Nanobody variants against a DUF503 domain-containing protein

The nanobody covers a surface of the DUF503 domain-containing protein made of a helix with both acidic and basic side chains, neighbouring strand residues and nearby loops. All structures and binding effects here are computed predictions, not experimental findings.

Target sequence: MKGLALEVELIIQESFSLKDKRRVLKSILDKSRAKYNVAAAEVSEQEILNRAVLAFSSVSNQYGQCERVLRSVIHLIDDQYQVEIVRIVWTEF

Starting nanobody: QLQLVESGGGLVQAGGSMRLSCAASRNIDLYRMGWHRQAPGKQRELVAKIRETRTLYADSVKGRFTISRDNTKNTVYLQMNSLKVEDTAVYYCAALGLDDFEYYWGQGTQVTVSS

Folding the sequences together gives this model.
């Protein structure tokens, strides 16, 4: 079994309230789960209005497959949302 | 190393137009390109980004600004129309590397909108 986790730190442009922030993050998490079948959660900076850390994970019999899935999540976030990705951290498990 | 050089900034009257250019030292197909700005005393903010399936804009510039690219010249543009005094800022070209996930920034070009 191969497992790979991804942490992505985001700046959310034009977040005027924690409710606005949570709406954007829920969309990212829900769409990532639905499209790529990843586990996903917000894991840090919940109380900072314009920042968030999201975590994602994938498992497979091949590390390369896990990486391709998680790279697709990064592209989805960057392509479809008014956010800036400022830090990415990979962890094997 | 990717180097980004902005040009085209300067002084313009409110209601005017200006086009910014960002020349890249490498093939921009390997990067996701965008424009940011920083007004005096404020944090840097994302203005526009160009992606394979869509272009995205800050709400404050929608309908007035257009980002575009010319891959043959390795150049990204920001066309700014109907400029307002609040658009006064240093404008930065930014690139996100798809393979290394690192950001690359230009040194910026000043845009000043006078009333």

Numbering runs sequentially along each chain, not by an antibody scheme. Each design is made from the template, the best design so far, which at first is the starting nanobody. All edits are in the binder, whose variable loops are called CDRs.

Problem: Arg32 in CDR1 forms a salt bridge with Asp78 on the target helix. Does Arg32Gln impair binding?

Solution: Yes, predicted binding is impaired, and the template stays. No reliable pose emerges, so new contacts are unknown. Glutamine is polar but neutral, and the lost charge pair probably matters.

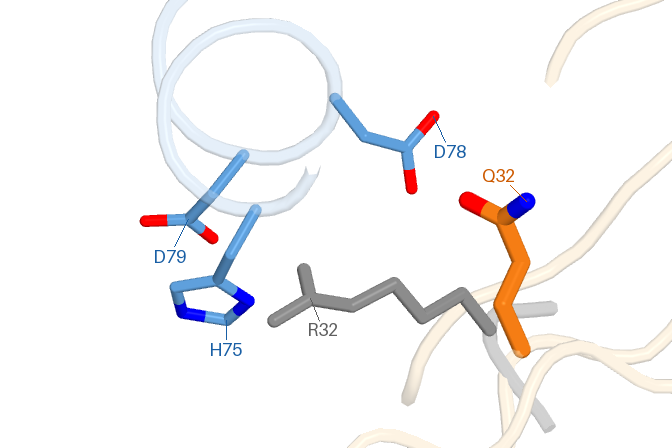
Arg32Gln is shown with the old side chain gray, the new one orange, and target His75, Asp78 and Asp79 blue. Here and below, any dashes link polar atoms that lie close in one sampled model; some don't hold up in repeat predictions, and the text doesn't count them.

Problem: Arg32Lys puts a different positive side chain in place of the arginine paired with target Asp78. Does it cost any binding?

Solution: Yes, predicted binding falls, and Arg32 stays. The pose is uncertain, but charge alone seems insufficient: lysine lacks arginine's reach and its broad hydrogen-bonding guanidinium group.

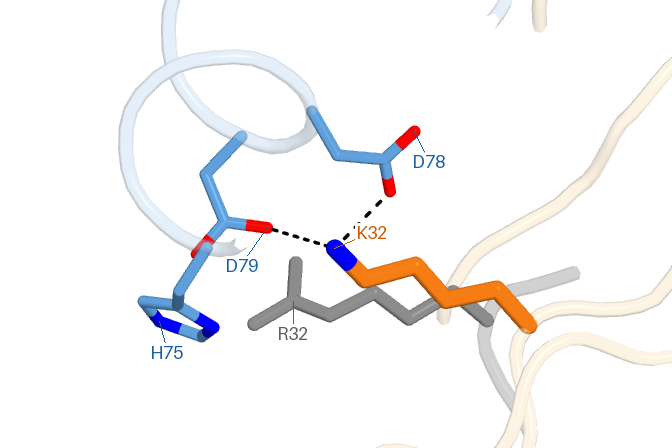
Arg32Lys is shown with target His75, Asp78 and Asp79.

Problem: Phe101 in CDR3 rests against target Arg71, Ile74 and Ile88. Does the Phe101Tyr design gain or lose affinity?

Solution: It loses predicted affinity and is set aside. No dependable complex shows why, though the added hydroxyl may be costly to bury beside two isoleucines.

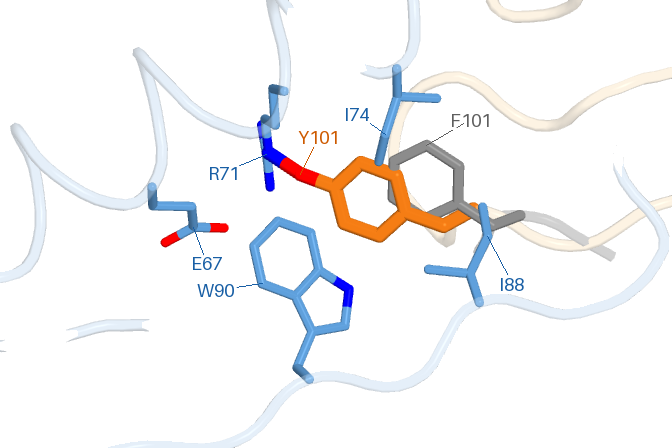
Phe101Tyr appears among target Glu67, Arg71, Ile74, Ile88 and Trp90.

Problem: Leu96 in CDR3 lies against target Asp78. Is binding increased, decreased or unchanged by Leu96Asn?

Solution: Decreased, in the prediction, so leucine stays. The design cannot be placed reliably on the target. Leucine may provide nonpolar cover around the charge pairing at Asp78 that asparagine cannot.

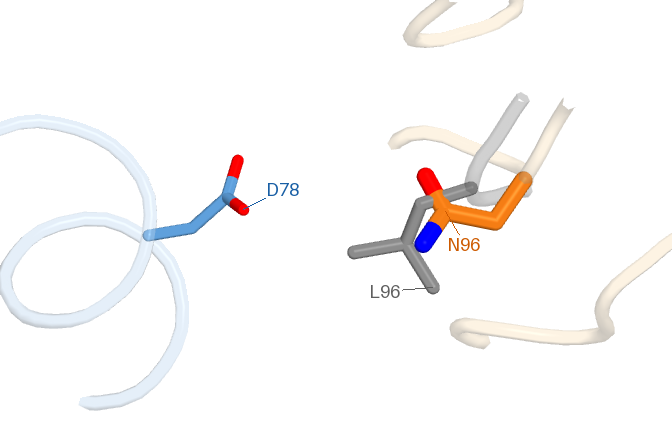
Leu96Asn is shown beside target Asp78.

Problem: Tyr57 in CDR2 only grazes target Gln82. Which binds more tightly, the Tyr57Trp design or the template?

Solution: The template is predicted to, and it is kept. The variant's contacts are unresolved; a larger ring may be hard to accommodate at this edge of the interface.

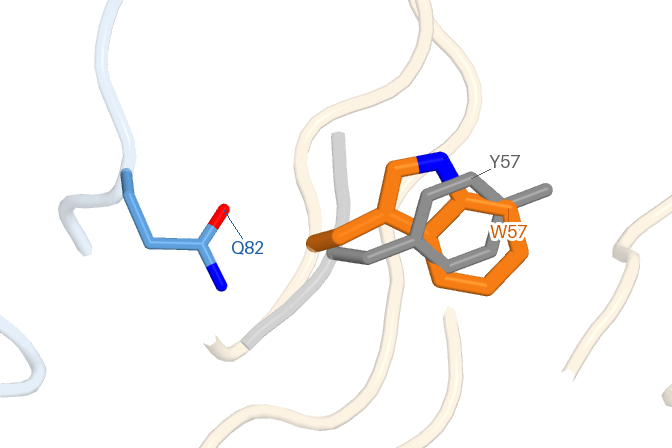
Tyr57Trp is laid onto the template's pose near target Gln82.

Problem: Arg51 in CDR2 leans on target Asp79. Does Arg51Tyr impair binding?

Solution: Yes, modelled binding is weaker, and the edit is dropped. No trustworthy pose results. Removing a positive charge beside an acidic stretch of helix is a plausible cause.

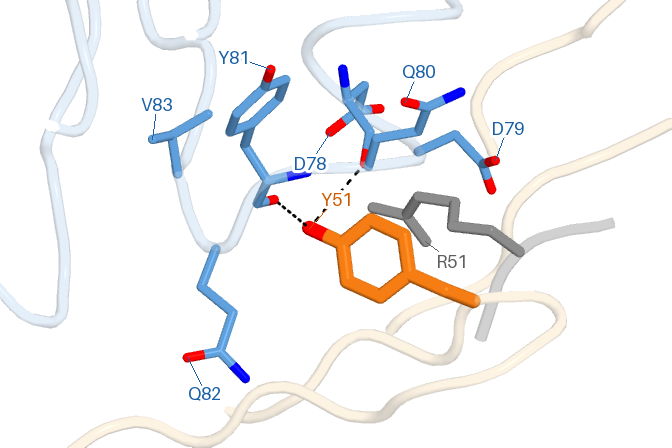
Arg51Tyr is shown with target residues Asp78 through Val83.

Problem: Phe101Met replaces the CDR3 ring that touches target Arg71, Ile74 and Ile88 with a flexible nonpolar chain. Is there a cost in binding?

Solution: Yes, computed binding drops, so Phe101 remains. The pose is in doubt, but hydrophobicity alone apparently cannot substitute for a rigid, flat ring.

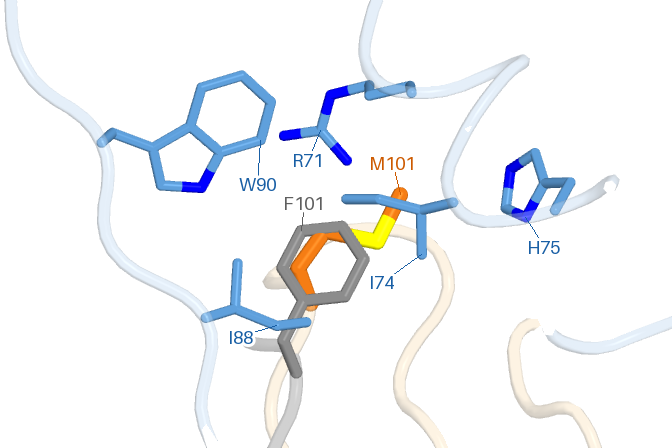
Phe101Met appears with target Arg71, Ile74, His75, Ile88 and Trp90.

Problem: Arg51Asn puts a short amide where CDR2 meets target Asp79. Does the design gain or lose affinity?

Solution: It is predicted to lose affinity and is discarded. Its contacts cannot be assigned. Asparagine and tyrosine differ greatly in size yet are both neutral, which points to the missing charge.

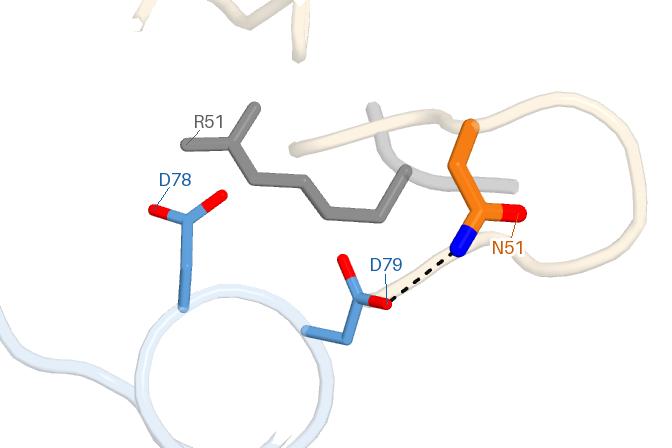
Arg51Asn is shown with target Asp78 and Asp79.

Problem: Phe101Ile exchanges the ring lying against target Arg71, Ile74 and Ile88 for a branched aliphatic group. Is binding increased, decreased or unchanged?

Solution: Predicted binding is decreased, and the template stands. There is no credible pose. Taken with tyrosine and methionine, the result suggests that this patch prefers a side chain both aromatic and wholly nonpolar.

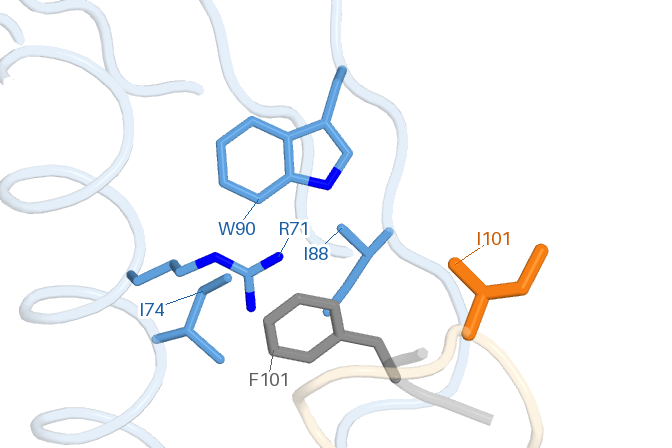
Phe101Ile is overlaid on the template's pose with target Arg71, Ile74, Ile88 and Trp90.

Problem: Arg32Asn shortens and neutralizes the CDR1 salt-bridge partner of target Asp78. Which binds more tightly, this design or the template?

Solution: The template does, by prediction, and it is retained. The variant has no well-defined placement. Asparagine offers neither the charge nor the reach that this position seems to need.

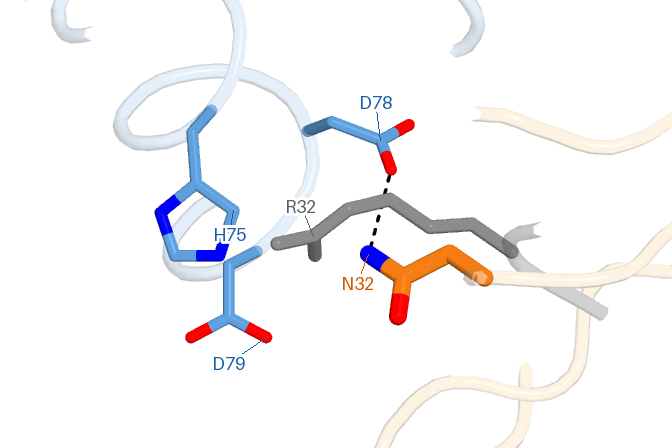
Arg32Asn is shown with target His75, Asp78 and Asp79.

Problem: Arg51Trp places a bulky indole where arginine contacts target Asp79. Does it impair binding?

Solution: Yes, binding is expected to weaken, so Arg51 stays. The bound arrangement is unclear, but extra packing surface apparently does not make up for the positive charge.

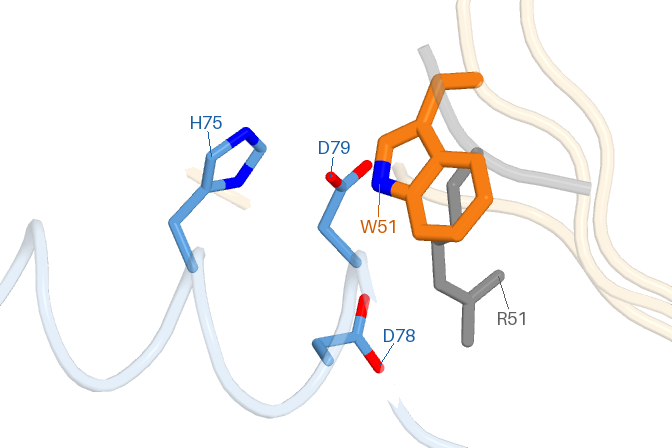
Arg51Trp appears with target His75, Asp78 and Asp79.

Problem: Lys49 in CDR2 forms a salt bridge with target Asp78 and hydrogen bonds to the backbone of Asp78 and Tyr81. Does Lys49Asn cost any binding?

Solution: Yes, predicted binding declines, and lysine is kept. No reliable complex is obtained. Asparagine cannot form the salt bridge and is probably too short to reach the same backbone oxygens.

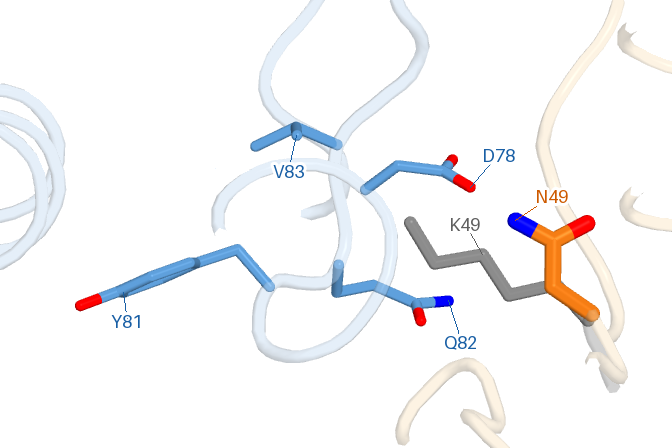
Lys49Asn is laid onto the template's pose with target Asp78, Tyr81, Gln82 and Val83.

Problem: Tyr57Gln swaps the CDR2 ring that brushes target Gln82 for a flexible amide. Does the design gain or lose affinity?

Solution: It gains a great deal of predicted affinity and becomes the template. Gln57 still only brushes Gln82. Elsewhere, binder Ser60 gains a backbone hydrogen bond to target Glu14, and binder Asp99 a salt bridge to target Arg71. Since tryptophan does worse here, shedding aromatic bulk may let the whole binder seat better.

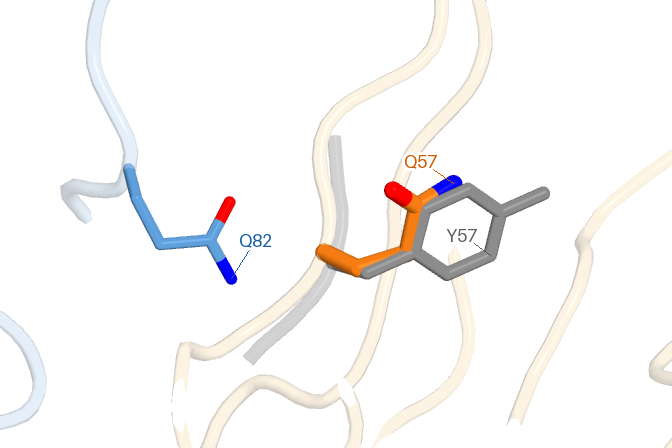
Tyr57Gln is shown beside target Gln82.

Problem: Leu30 in CDR1 has no consistent contact with the target. Is binding increased, decreased or unchanged by Leu30Pro?

Solution: Increased, as modelled, and the edit joins Tyr57Gln in the template. Pro30 makes no lasting contact either, and the salt bridge from binder Asp99 to target Arg71 disappears, so contacts do not explain the gain. Proline restricts the backbone and might steady the loop carrying Arg32.

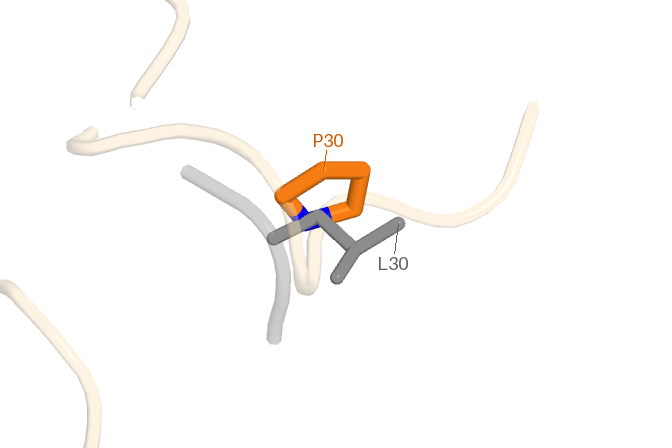
Leu30Pro is shown with no target residue close enough to draw.

Problem: In the present template, Leu96 of CDR3 makes only glancing contact with target Asp78. Which binds more tightly, the template or its Leu96Asn variant?

Solution: The template does, by a wide predicted margin, and it stays. Again the variant lacks a dependable pose. So light a contact hardly explains the loss; leucine may instead support the binder's own loop packing.

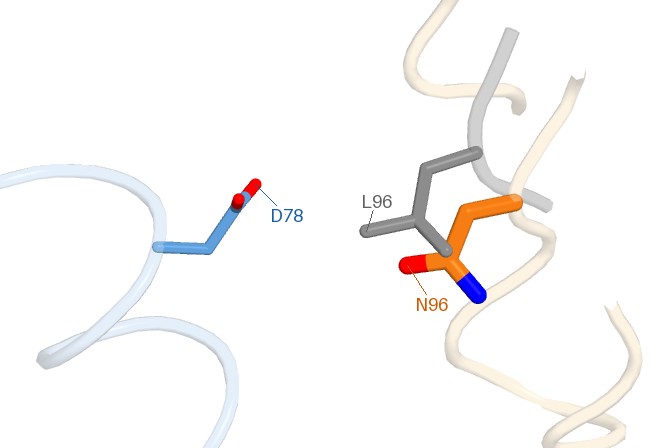
Leu96Asn appears next to target Asp78.

Problem: Arg54 in CDR2 lies against target Asp79 and, in this template, forms a salt bridge with it. Does Arg54Asn impair binding?

Solution: No, it improves predicted binding and is carried forward. Asn54 still touches Asp79, without the salt bridge. Binder Lys49 gains packing against target Asp78, and binder Asp59 moves its backbone hydrogen bond from target Glu14 to Gln82. Against this, binder Glu45 approaches the like charge of target Glu14, and binder Leu46 and Leu98 lose packing against target Gln13 and His75, respectively. The smaller residue may let CDR2 settle in a way that outweighs these costs.

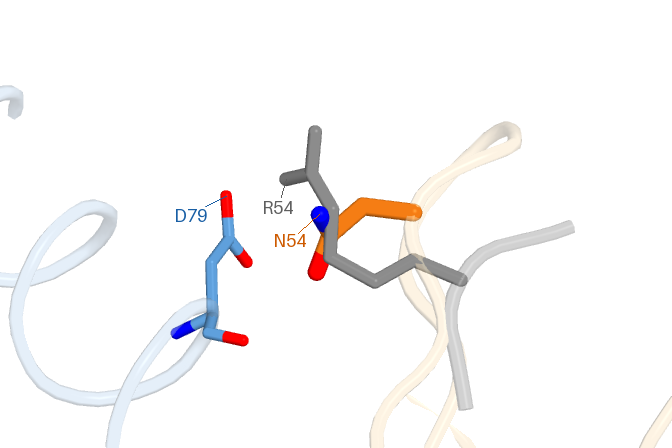
Arg54Asn is shown beside target Asp79.

Problem: Tyr103 in CDR3 rests on target Ile85 and hydrogen bonds to its backbone. Does Tyr103Asn cost any binding?

Solution: No clear cost; predicted binding holds about level, and the template is unchanged. Asn103 keeps the hydrogen bond but not the packing. Binder Arg44 gains a salt bridge to target Glu84, while binder Trp105 and Leu46 gain packing against target Glu84 and Gln82, respectively. These contacts may compensate for the ring.

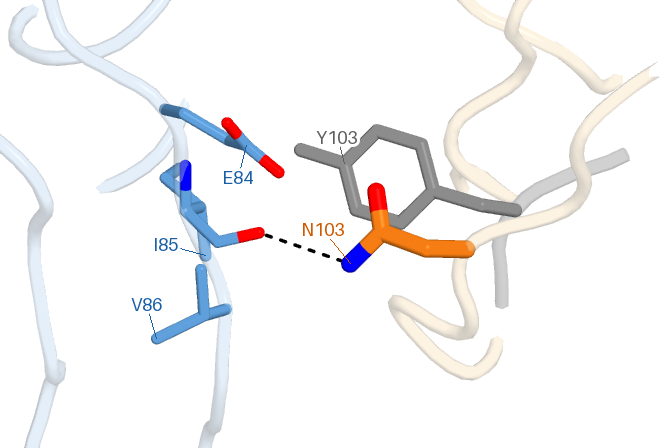
Tyr103Asn appears with target Glu84, Ile85 and Val86.

Problem: Asn54 in CDR2 sits against target Asp79. Does the Asn54Tyr design gain or lose affinity?

Solution: It loses a great deal of predicted affinity, so Asn54 stays. No convincing pose is found. With asparagine ahead of both arginine and tyrosine, the site probably favors a compact side chain and tolerates a rigid ring poorly.

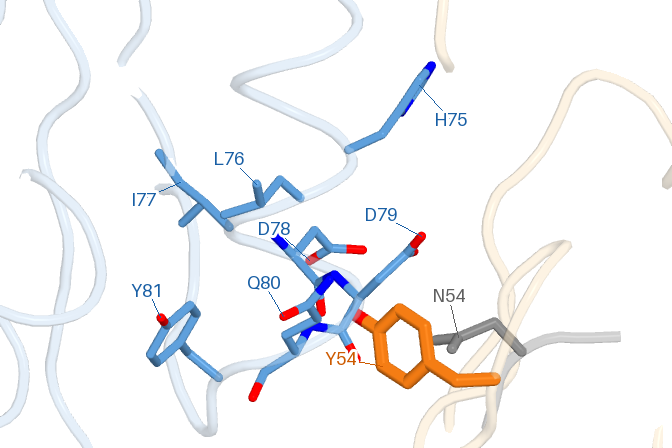
Asn54Tyr is overlaid on the template's pose with target residues His75 through Tyr81.

The best design overall is Leu30Pro/Arg54Asn/Tyr57Gln. It is predicted to bind far better than the starting nanobody, and its interface is modelled with confidence.

Final sequence: QLQLVESGGGLVQAGGSMRLSCAASRNIDPYRMGWHRQAPGKQRELVAKIRETNTLQADSVKGRFTISRDNTKNTVYLQMNSLKVEDTAVYYCAALGLDDFEYYWGQGTQVTVSS

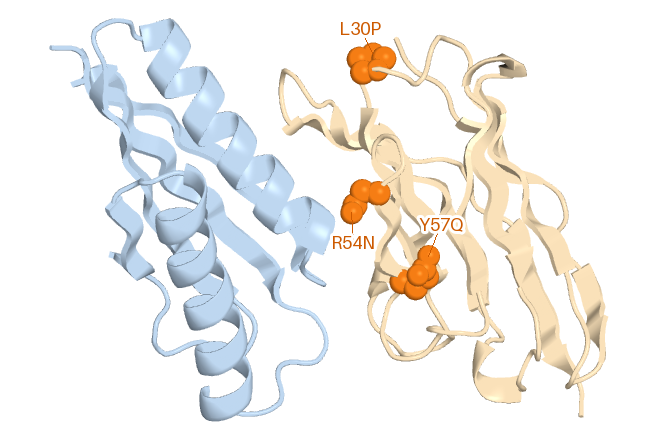
The final complex shows the target in pale blue and the binder in pale orange, with the Leu30Pro/Arg54Asn/Tyr57Gln side chains as orange spheres.

The predictions favor a binder that meets the acidic end of the target helix with long, positive side chains. Binder Arg32 and Lys49 pair with target Asp78, and binder Arg51 with target Asp79, while Lys49 also hydrogen bonds to the target backbone at Asp78, Tyr81 and Val83. They also favor phenylalanine at binder position 101, against target Ile74 and Ile88, and nonpolar leucine at 96. Position 103 accepts tyrosine or asparagine, both of which bond to the backbone of target Ile85.

Around this core, the predictions prefer modest polar amides at binder positions 54 and 57, and proline at 30. They argue against aromatic bulk at 54 or 57, neutral replacements at 32, 49 or 51, a polar amide at 96, and even the seemingly conservative edits Arg32Lys and Phe101Tyr.